# An antibody Fv on the helical surface of FliS

The surface covered by this antibody Fv lay on helices of FliS, a flagellar secretion chaperone from Betaproteobacteria. It combined several leucines and a tyrosine with acidic and basic side chains. All structures here were computed, and every change in binding was a prediction rather than a measurement.

Target sequence: MYAATMFTPRRPGHHGAAGYQATGMEIQVAGADAHRLVSLLFEGFESSVADAQGAIIARDVDRKCRAITRAIRIVDEGLRAHLNMKAGGALAQDLAELYAYIVKRLTLANARNDSEMLAECKRLMQPLHEAWVAIGQQDQAR

Starting Fv: VH: EVQLVESGGGLVQPGGSLRLSCAASGFTFNSYFMVWVRQAPGKGLEWVAFINLDGSEIYYADTMKGRFTISRDNSKNTLYLQMNSLRAEDTAVYYCTRRGPPSLNYTVWGQGTLVTVSS VL: DIQMTQSPSSLSASVGDRVTITCSASSSIYSVYWYQQKPGKSPKPWIYRTSNLESGVPSRFSGSGSGTDFTLTISSLQPEDFATYYCQHGTFPTSTFGQGTKVEIK

The predicted pose of the binder on its target:
């Protein structure tokens, strides 16, 4: 069963950045809107890719594969699942295309053990995260 | 100011070669996909070639495949198009443009450089 | 592998007219981009993600649509609006442009 929750590492609370972010997301989901939920998915992605880069440096293949698999799952099952939460899908097709590209690059980076491809994925995701935050600020200004 | 400036166009015989350059300034060049688009006189816009952020993923329109080579030098903020085996139908204004993220539109365009393939 | 068809290919209109340009996709898409191009100039981004005006685009322009059918509308045509308008669908990594719609003064 691949049913780890999309954006929670399974080690509660005492994991470094990944554990803290997952715990923070769960608390904030209880009191936060859907916009904040998606922001936490972006943070989980960044954390998972950083973990994969660390695993490449440590030559820990199992850790790398788990981290990249989690990053892929955050994109495919988390971020793509929330595309329809943004009214009208006007952004959704662009995001869907970019997410599919990122998943392909993550898969290739895993096969090639390529930290530079992981860095590309982070650079691509950063403007998508920033665009999402800007939409939330626009909504709040109403 | 965000700018793209193409150069290297000119008159060339069929079968000849040209190398186009596109100088980028005012933005973080290695964070964007780069694209060549062309426009034959009196015609519409046609996608030519795409290159990703580090140059490891490249795609061409079918009619240019094998004849054109896109490349980039991120240390010089420059995009290139090497065009070989030129044909009369390659006569066009060639634009360089950047493509997101986050949008998939072509956000910044150069002024274009004219390539004329004529005997 | 989505084809974009613009209609009409050209139109003549008077200042003050309401102008509508359509862009039809061969299969369902979520959004299109519009570009304005004047003779001798490069295309300018005009409308992004179907309905959002680029900076500096006058409010008389609007975009709408979903599925396979998208429109660009000019509510009251002005002399500076005479240009060719292109729609674009962002198939990644490639792109598909419509053939263009030329808006001319009557």
């Amino acid at each position: 069963m691949y049913a780890a929750t999309m954006f929670t590492p399974r080690r509660p609370g005492h994991h470094g950045a990944a554990g803290y972010q997952a715990t923070g997301m769960e608390i904030q989901v209880a009191g936060a809107d859907a916009h904040r939920l998606v922001s936490l998915l972006f943070e989980g992605f960044e954390s998972s890719v950083a973990d994969a880069q660390g695993a490449i440096i440590a030559r820990d293949v199992d850790r790398k594969c788990r981290a990249i698999t989690r990053a892929i799952r955050i994109v495919d099952e988390g971020l793509r699942a929330h595309l329809n939460m943004k009214a009208g899908g006007a952004l959704a097709q662009d995001l869907a295309e970019l997410y599919a590209y990122i998943v392909k690059r993550l898969t290739l980076a895993n096969a090639r053990n390529d930290s530079e491809m992981l860095a590309e994925c982070k650079r691509l995701m950063q403007p998508l995260h920033e665009a999402w935050v800007a939409i939330g600020q626009q909504d709040q200004a109403r | 100011e965000v700018q793209l400036v193409e150069s290297g166009g000119g008159l060339v015989q069929p079968g000849g070669s040209l190398r186009l350059s596109c100088a980028a300034s005012g933005f973080t060049f290695n964070s964007y996909f780069m694209v060549w688009v062309r426009q034959a006189p009196g015609k519409g816009l046609e996608w030519v070639a795409f290159i990703n952020l580090d140059g490891s993923e490249i795609y061409y329109a079918d009619t240019m495949k094998g004849r054109f080579t896109i490349s980039r030098d991120n240390s010089k903020n420059t995009l290139y198009l090497q065009m070989n085996s030129l044909r009369a139908e390659d006569t066009a204004v060639y634009y360089c443009t950047r493509r997101g993220p986050p949008s998939l539109n072509y956000t910044v365009w150069g002024q274009g450089t004219l390539v004329t393939v004529s005997s | 592998d989505i084809q974009m068809t613009q209609s009409p290919s050209s139109l003549s209109a008077s200042v003050g007219d309401r102008v509508t340009i359509t862009c039809s996709a061969s299969s369902s898409i979520y959004s299109v981009y519009w570009y304005q191009q004047k003779p001798g100039k490069s295309p300018k981004p005009w409308i992004y993600r179907t309905s959002n005006l680029e900076s500096g685009v006058p409010s008389r322009f609007s975009g709408s649509g979903s599925g396979t059918d998208f429109t660009l509308t000019i509510s009251s045509l002005q002399p500076e609006d005479f240009a060719t308008y292109y729609c674009q669908h962002g198939t990644f990594p490639t792109s598909t442009f419509g053939q263009g719609t030329k808006v001319e003064i009557k």

Binder residues carry H: for the heavy chain or L: for the light chain, and residues without a prefix belong to FliS. Numbering is sequential along each chain. Each round was compared with its parent, the best design up to that point.

## The CDR1 loops

Round 1 combined H:Ser31Asn with L:Tyr30Arg and came out ahead in the prediction. In CDR-H1, the serine had only grazed Arg123, whereas the longer asparagine rested against it. In CDR-L1, arginine kept the tyrosine's packing against Gln93, lost a backbone hydrogen bond to it, and added a salt bridge to Glu97. Pairing opposite charges plausibly helped, although neither substitution was tested alone. Both were carried forward.

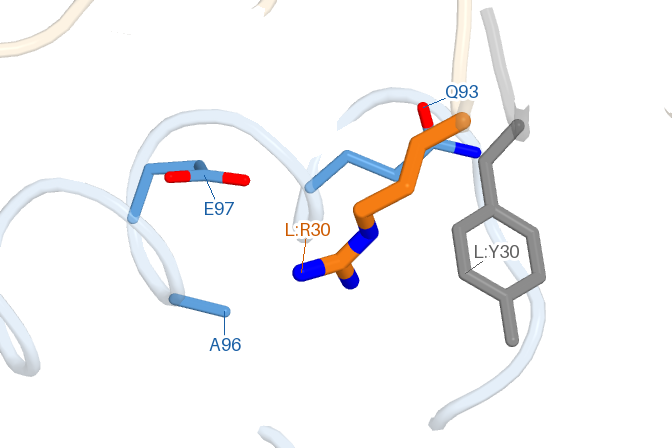
L:Tyr30Arg, with the old binder laid onto the new pose, the old side chain in gray, the new one in orange, and the target's Gln93, Ala96 and Glu97 in blue. Dashes in these pictures mark polar contacts in a single prediction; the text follows the consensus of the predictions, so the two can differ.

## The heavy-chain loops and their light-chain neighbors

In round 2, H:Asn30Gly and H:Pro102Ile had a strongly negative predicted effect. Position H:30 in CDR-H1 hardly reached Arg123 with either residue. In CDR-H3, isoleucine added Leu95 to the proline's contact with Leu128, but H:Pro101 left Leu124 and H:Leu104 lost its backbone hydrogen bond to Asp94. The extra hydrophobic contact may have come at the cost of the loop's fit.

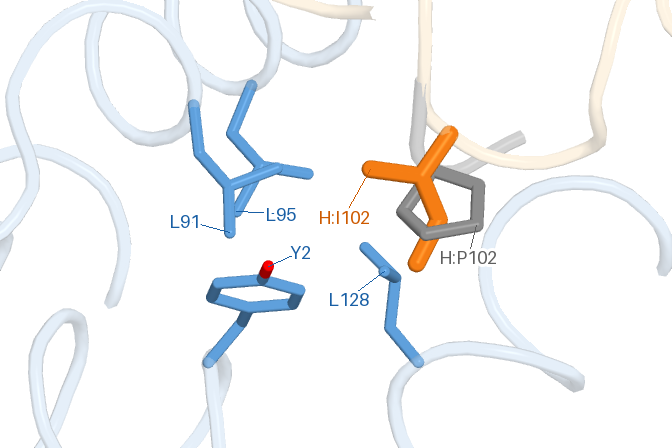
H:Pro102Ile beside Leu91, Leu95 and Leu128.

Round 3 tried H:Asp54Ile, H:Leu104Pro and L:Phe92Pro, which came out behind in the prediction. In CDR-H2, isoleucine replaced a negative charge near Glu116 and Glu120 with packing against both and Met117, a chemically reasonable exchange. However, proline at H:104, which has no backbone NH, lost the hydrogen bond to Asp94 and most of the leucine's packing. In CDR-L3, the other proline met Glu97 instead of Tyr101, and H:Phe33 also lost Tyr101. These losses may have outweighed any relief of repulsion.

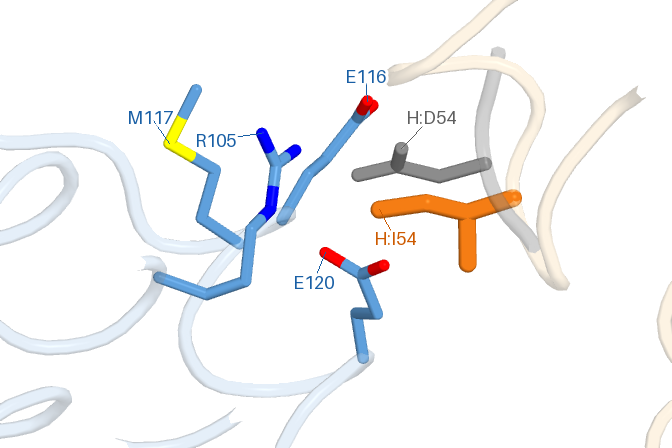
H:Asp54Ile with Glu116, Met117 and Glu120.

Round 4 introduced H:Phe33Ser, L:Arg30His and L:Tyr48Phe, and the predicted effect was sharply negative. No reliable arrangement of the complex emerged. In the parent, H:Phe33 had covered Leu98, Tyr101 and Leu124, a patch that a small polar serine would fill poorly. L:Arg30 had supplied a salt bridge, while the framework residue L:Tyr48 had no consistent target contact. Losing the H:33 ring was a plausible cause, though not an isolated one.

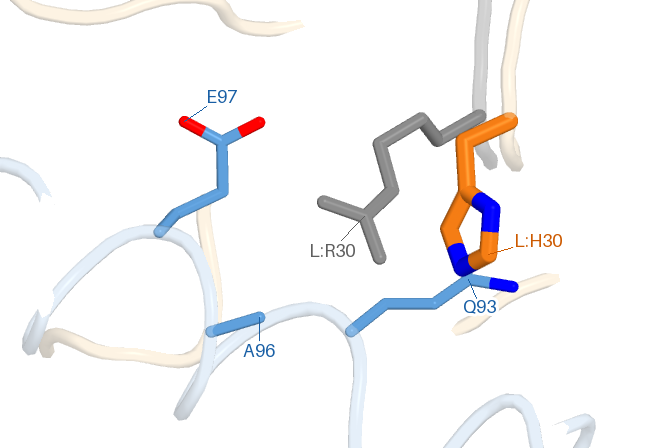
L:Arg30His laid onto the parent's pose, near Gln93, Ala96 and Glu97.

Round 5 made H:Pro102Ile alone and fell far behind in the prediction. The proline had lain against Leu128, and without it the Fv could not be placed with confidence. This substitution was therefore enough to harm this parent, perhaps because proline's ring had restrained the shape of CDR-H3.

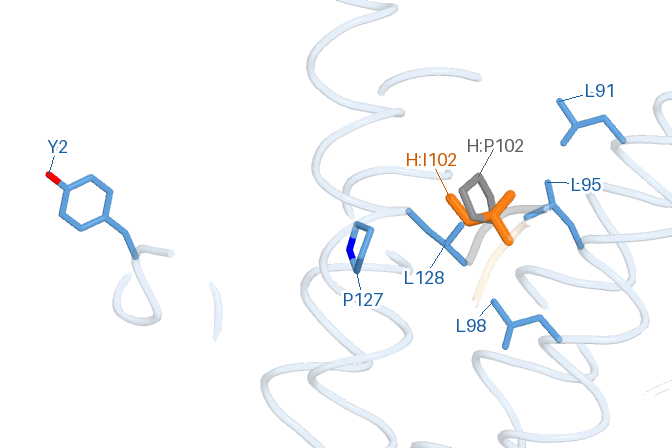
H:Pro102Ile among Leu95, Leu98, Pro127 and Leu128.

For H:Leu53Ser, H:Asp54Gly and H:Ser103Phe in round 6, the predicted effect was large and negative. The pose was too uncertain to read new contacts. In the parent, H:Leu53 had nestled against Glu120, Arg123 and Leu124, and H:Ser103 had hydrogen-bonded to Asp94. Shrinking the first and removing the second's hydroxyl probably cost more than glycine could recover by removing the charge at H:54.

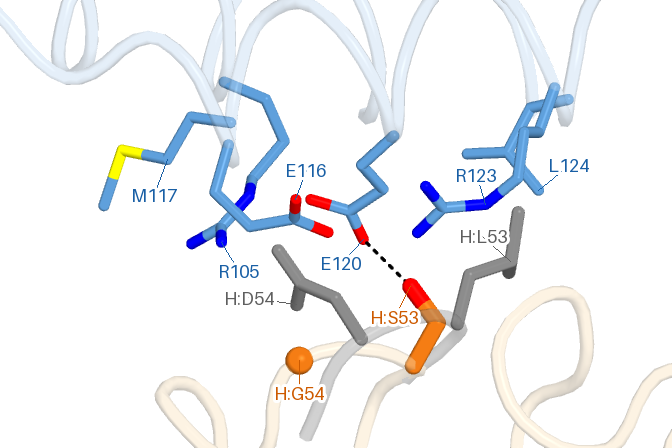
H:Leu53Ser and H:Asp54Gly facing Glu116, Glu120, Arg123 and Leu124.

Round 7 brought together H:Asp54Ile, H:Pro101Asn and H:Pro102Ile, and came out far ahead in the prediction. H:Ile54 again exchanged like-charge proximity for packing against Glu116, Met117 and Glu120. H:Asn101 kept Leu124 but released Pro127, while H:Ile102 reached Asp94 and Leu95 as well as Leu128. Elsewhere, L:Arg30 gained a salt bridge to Asp94, and H:Leu104 lost its backbone bond to that residue.

Both isoleucines had appeared in losing designs, so context mattered. Replacing the adjacent proline may have let CDR-H3 accommodate H:Ile102, but no variant separated that from the change at H:54. All three substitutions entered the parent.

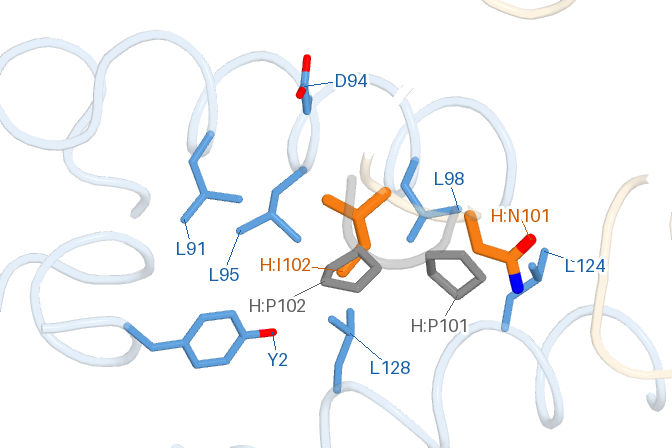
H:Pro101Asn and H:Pro102Ile with Asp94, Leu95, Leu124 and Leu128.

## The light chain around Asp94

The predicted effect of round 8, with H:Leu104Ile, L:Arg49Leu and L:Phe92Trp, was negative. In CDR-L2, leucine retained Leu91 but gave up the arginine's contact with Ala90 and salt bridge to Asp94. H:Ile104 lost the leucine's already faint contacts, while tryptophan added Leu98 to the packing against Tyr101. The larger ring apparently did not compensate for the lost charge pair.

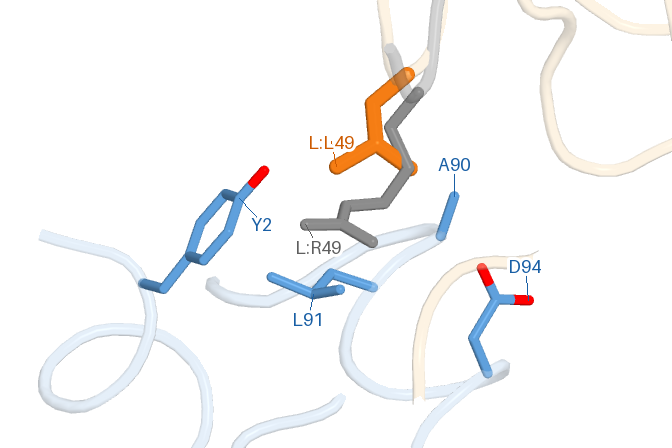
L:Arg49Leu next to Ala90, Leu91 and Asp94.

With H:Ile54Val, L:Tyr33Ala and L:Arg49Lys, round 9 finished far behind in the prediction and yielded no dependable pose. Alanine could not supply the tyrosine's hydrogen bond to Asp94. Lysine preserved the charge at L:49 but not arginine's forked hydrogen-bonding group, and valine offered less surface to the patch around Met117. Weaker engagement of Asp94 was one possible explanation.

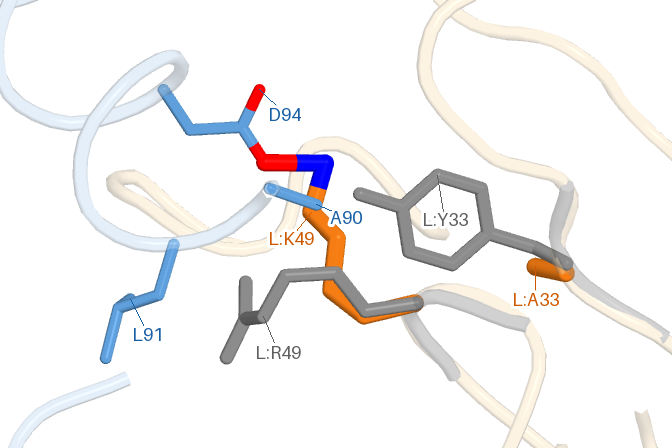
L:Arg49Lys and L:Tyr33Ala around Ala90, Leu91 and Asp94.

## The charged edges at CDR-H2 and CDR-L1

Round 10, H:Ser56Gly, came out about level in the prediction and was not kept. The serine's hydrogen bond to Arg105 disappeared, while H:Glu57 gained a salt bridge to Lys104 and L:Phe92 gained packing and a backbone hydrogen bond with Glu97. Either the serine contributed little or these gains offset its loss.

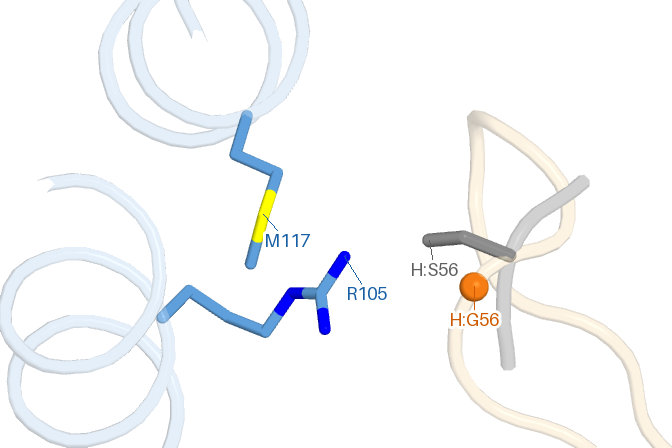
H:Ser56Gly near Arg105 and Met117.

L:Arg30His, alone in round 11, had a negative predicted effect. Histidine stayed against Gln93 and hydrogen-bonded to it, but the salt bridges to Asp94 and Glu97 were gone. Being shorter and mostly uncharged at neutral pH, it seemed a poorer partner for this acidic pair.

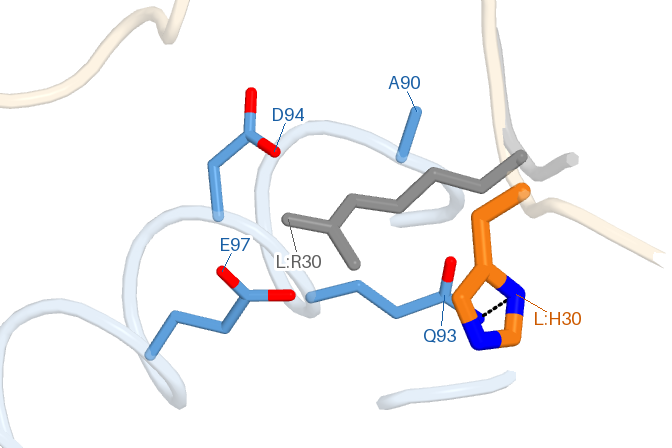
L:Arg30His with Gln93, Asp94 and Glu97.

In round 12, the predicted effect of H:Ser56Asp was positive. A hydrogen bond to Arg105 became salt bridges to Arg105 and Arg112. H:Asn30 also gained a backbone hydrogen bond to Arg123, while H:Asn52 lost its bond to Glu120. The bridge from H:Glu57 to Lys104 appeared too, but it had done so with glycine without net benefit, making the new charge the likelier explanation. The aspartate was carried forward.

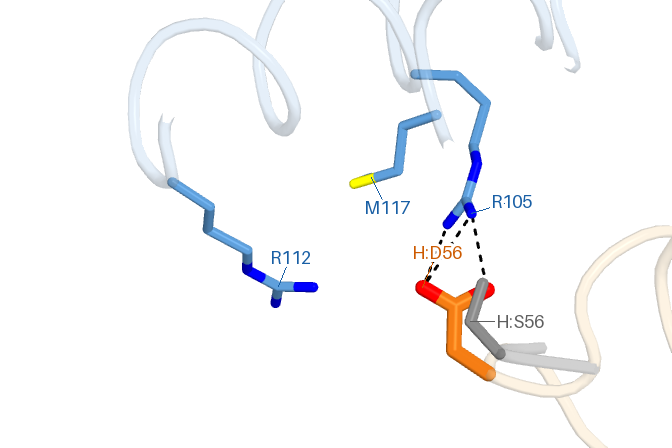
H:Ser56Asp beside Arg105, Arg112 and Met117.

Round 13 placed L:Ser31Asp in CDR-L1 and came out behind in the prediction. Aspartate made fuller contact with Ala90 than serine had, so the contacts did not explain the result. A negative charge may have been unwelcome near the helix bearing Asp94 and Glu97.

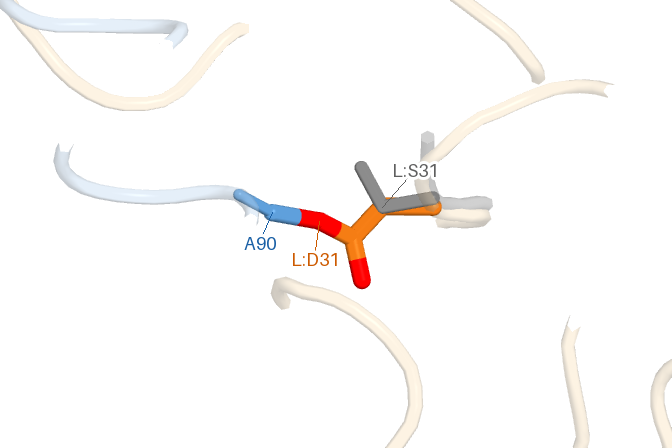
L:Ser31Asp alongside Ala90.

## The heavy chain around Tyr101 and Arg123

Round 14 combined H:Asn31Tyr, H:Phe33Leu and H:Asn52Lys, with a strongly negative predicted effect. The complex had no trustworthy pose. In the parent, H:Asn31 had hydrogen-bonded to Arg123 and H:Asn52 to Tyr101, while H:Phe33 lay against Tyr101 and Leu124. Enlarging both asparagines and removing the ring could have disrupted this cluster, though the individual effects remained unknown.

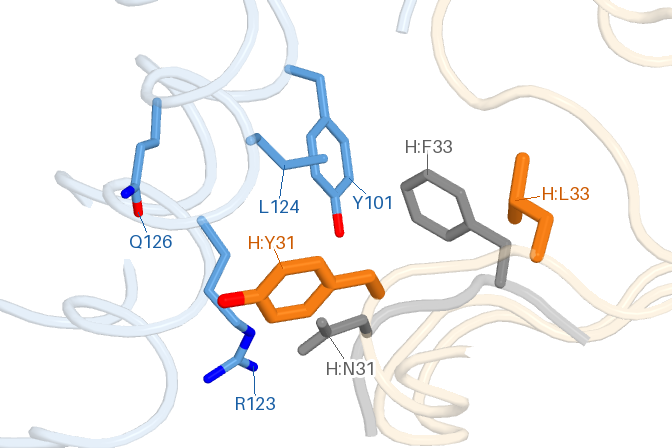
H:Asn31Tyr and H:Phe33Leu with Tyr101, Arg123 and Leu124.

## The whole interface

The best design came from round 12 and stood far ahead of the start in the prediction, with a confidently modelled interface. It carried H:Ser31Asn, H:Asp54Ile, H:Ser56Asp, H:Pro101Asn, H:Pro102Ile and L:Tyr30Arg.

Final Fv: VH: EVQLVESGGGLVQPGGSLRLSCAASGFTFNNYFMVWVRQAPGKGLEWVAFINLIGDEIYYADTMKGRFTISRDNSKNTLYLQMNSLRAEDTAVYYCTRRGNISLNYTVWGQGTLVTVSS VL: DIQMTQSPSSLSASVGDRVTITCSASSSIRSVYWYQQKPGKSPKPWIYRTSNLESGVPSRFSGSGSGTDFTLTISSLQPEDFATYYCQHGTFPTSTFGQGTKVEIK

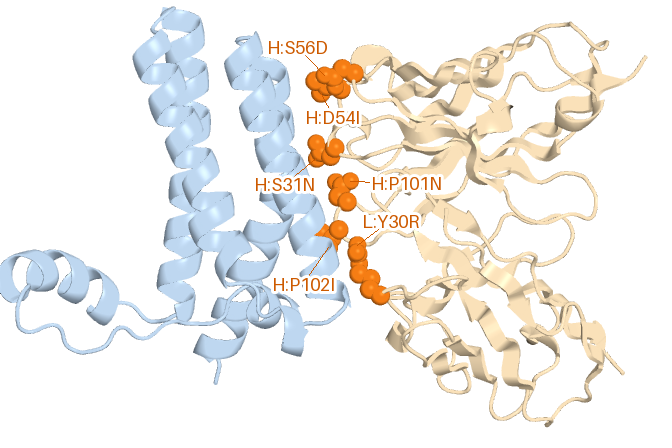
The final complex, with FliS in pale blue, the Fv in pale orange, and side chains that differ from the start as orange spheres.

The predictions favored matching charge locally. Around Asp94 and Glu97, that meant arginines at L:30 and L:49, supported by a hydrogen bond from L:Tyr33. Opposite Lys104, Arg105 and Arg112, it meant acidic residues at H:56 and H:57. Single substitutions gave the clearest support to L:Arg30 and H:Asp56.

For packing, the favored design placed aromatic rings at H:33 and L:92 against Tyr101, and aliphatic side chains at H:53 and H:54 against Leu124 and Met117, respectively. Compact asparagines at H:31 and H:52 supplied hydrogen bonds. H:Ile102 suited Leu95 and Leu128 only when accompanied by H:Asn101 and H:Ile54.

The predictions argued against introducing that isoleucine alone, putting aspartate at L:31, or making combined changes that removed the H:33 ring or the side-chain partners of Asp94.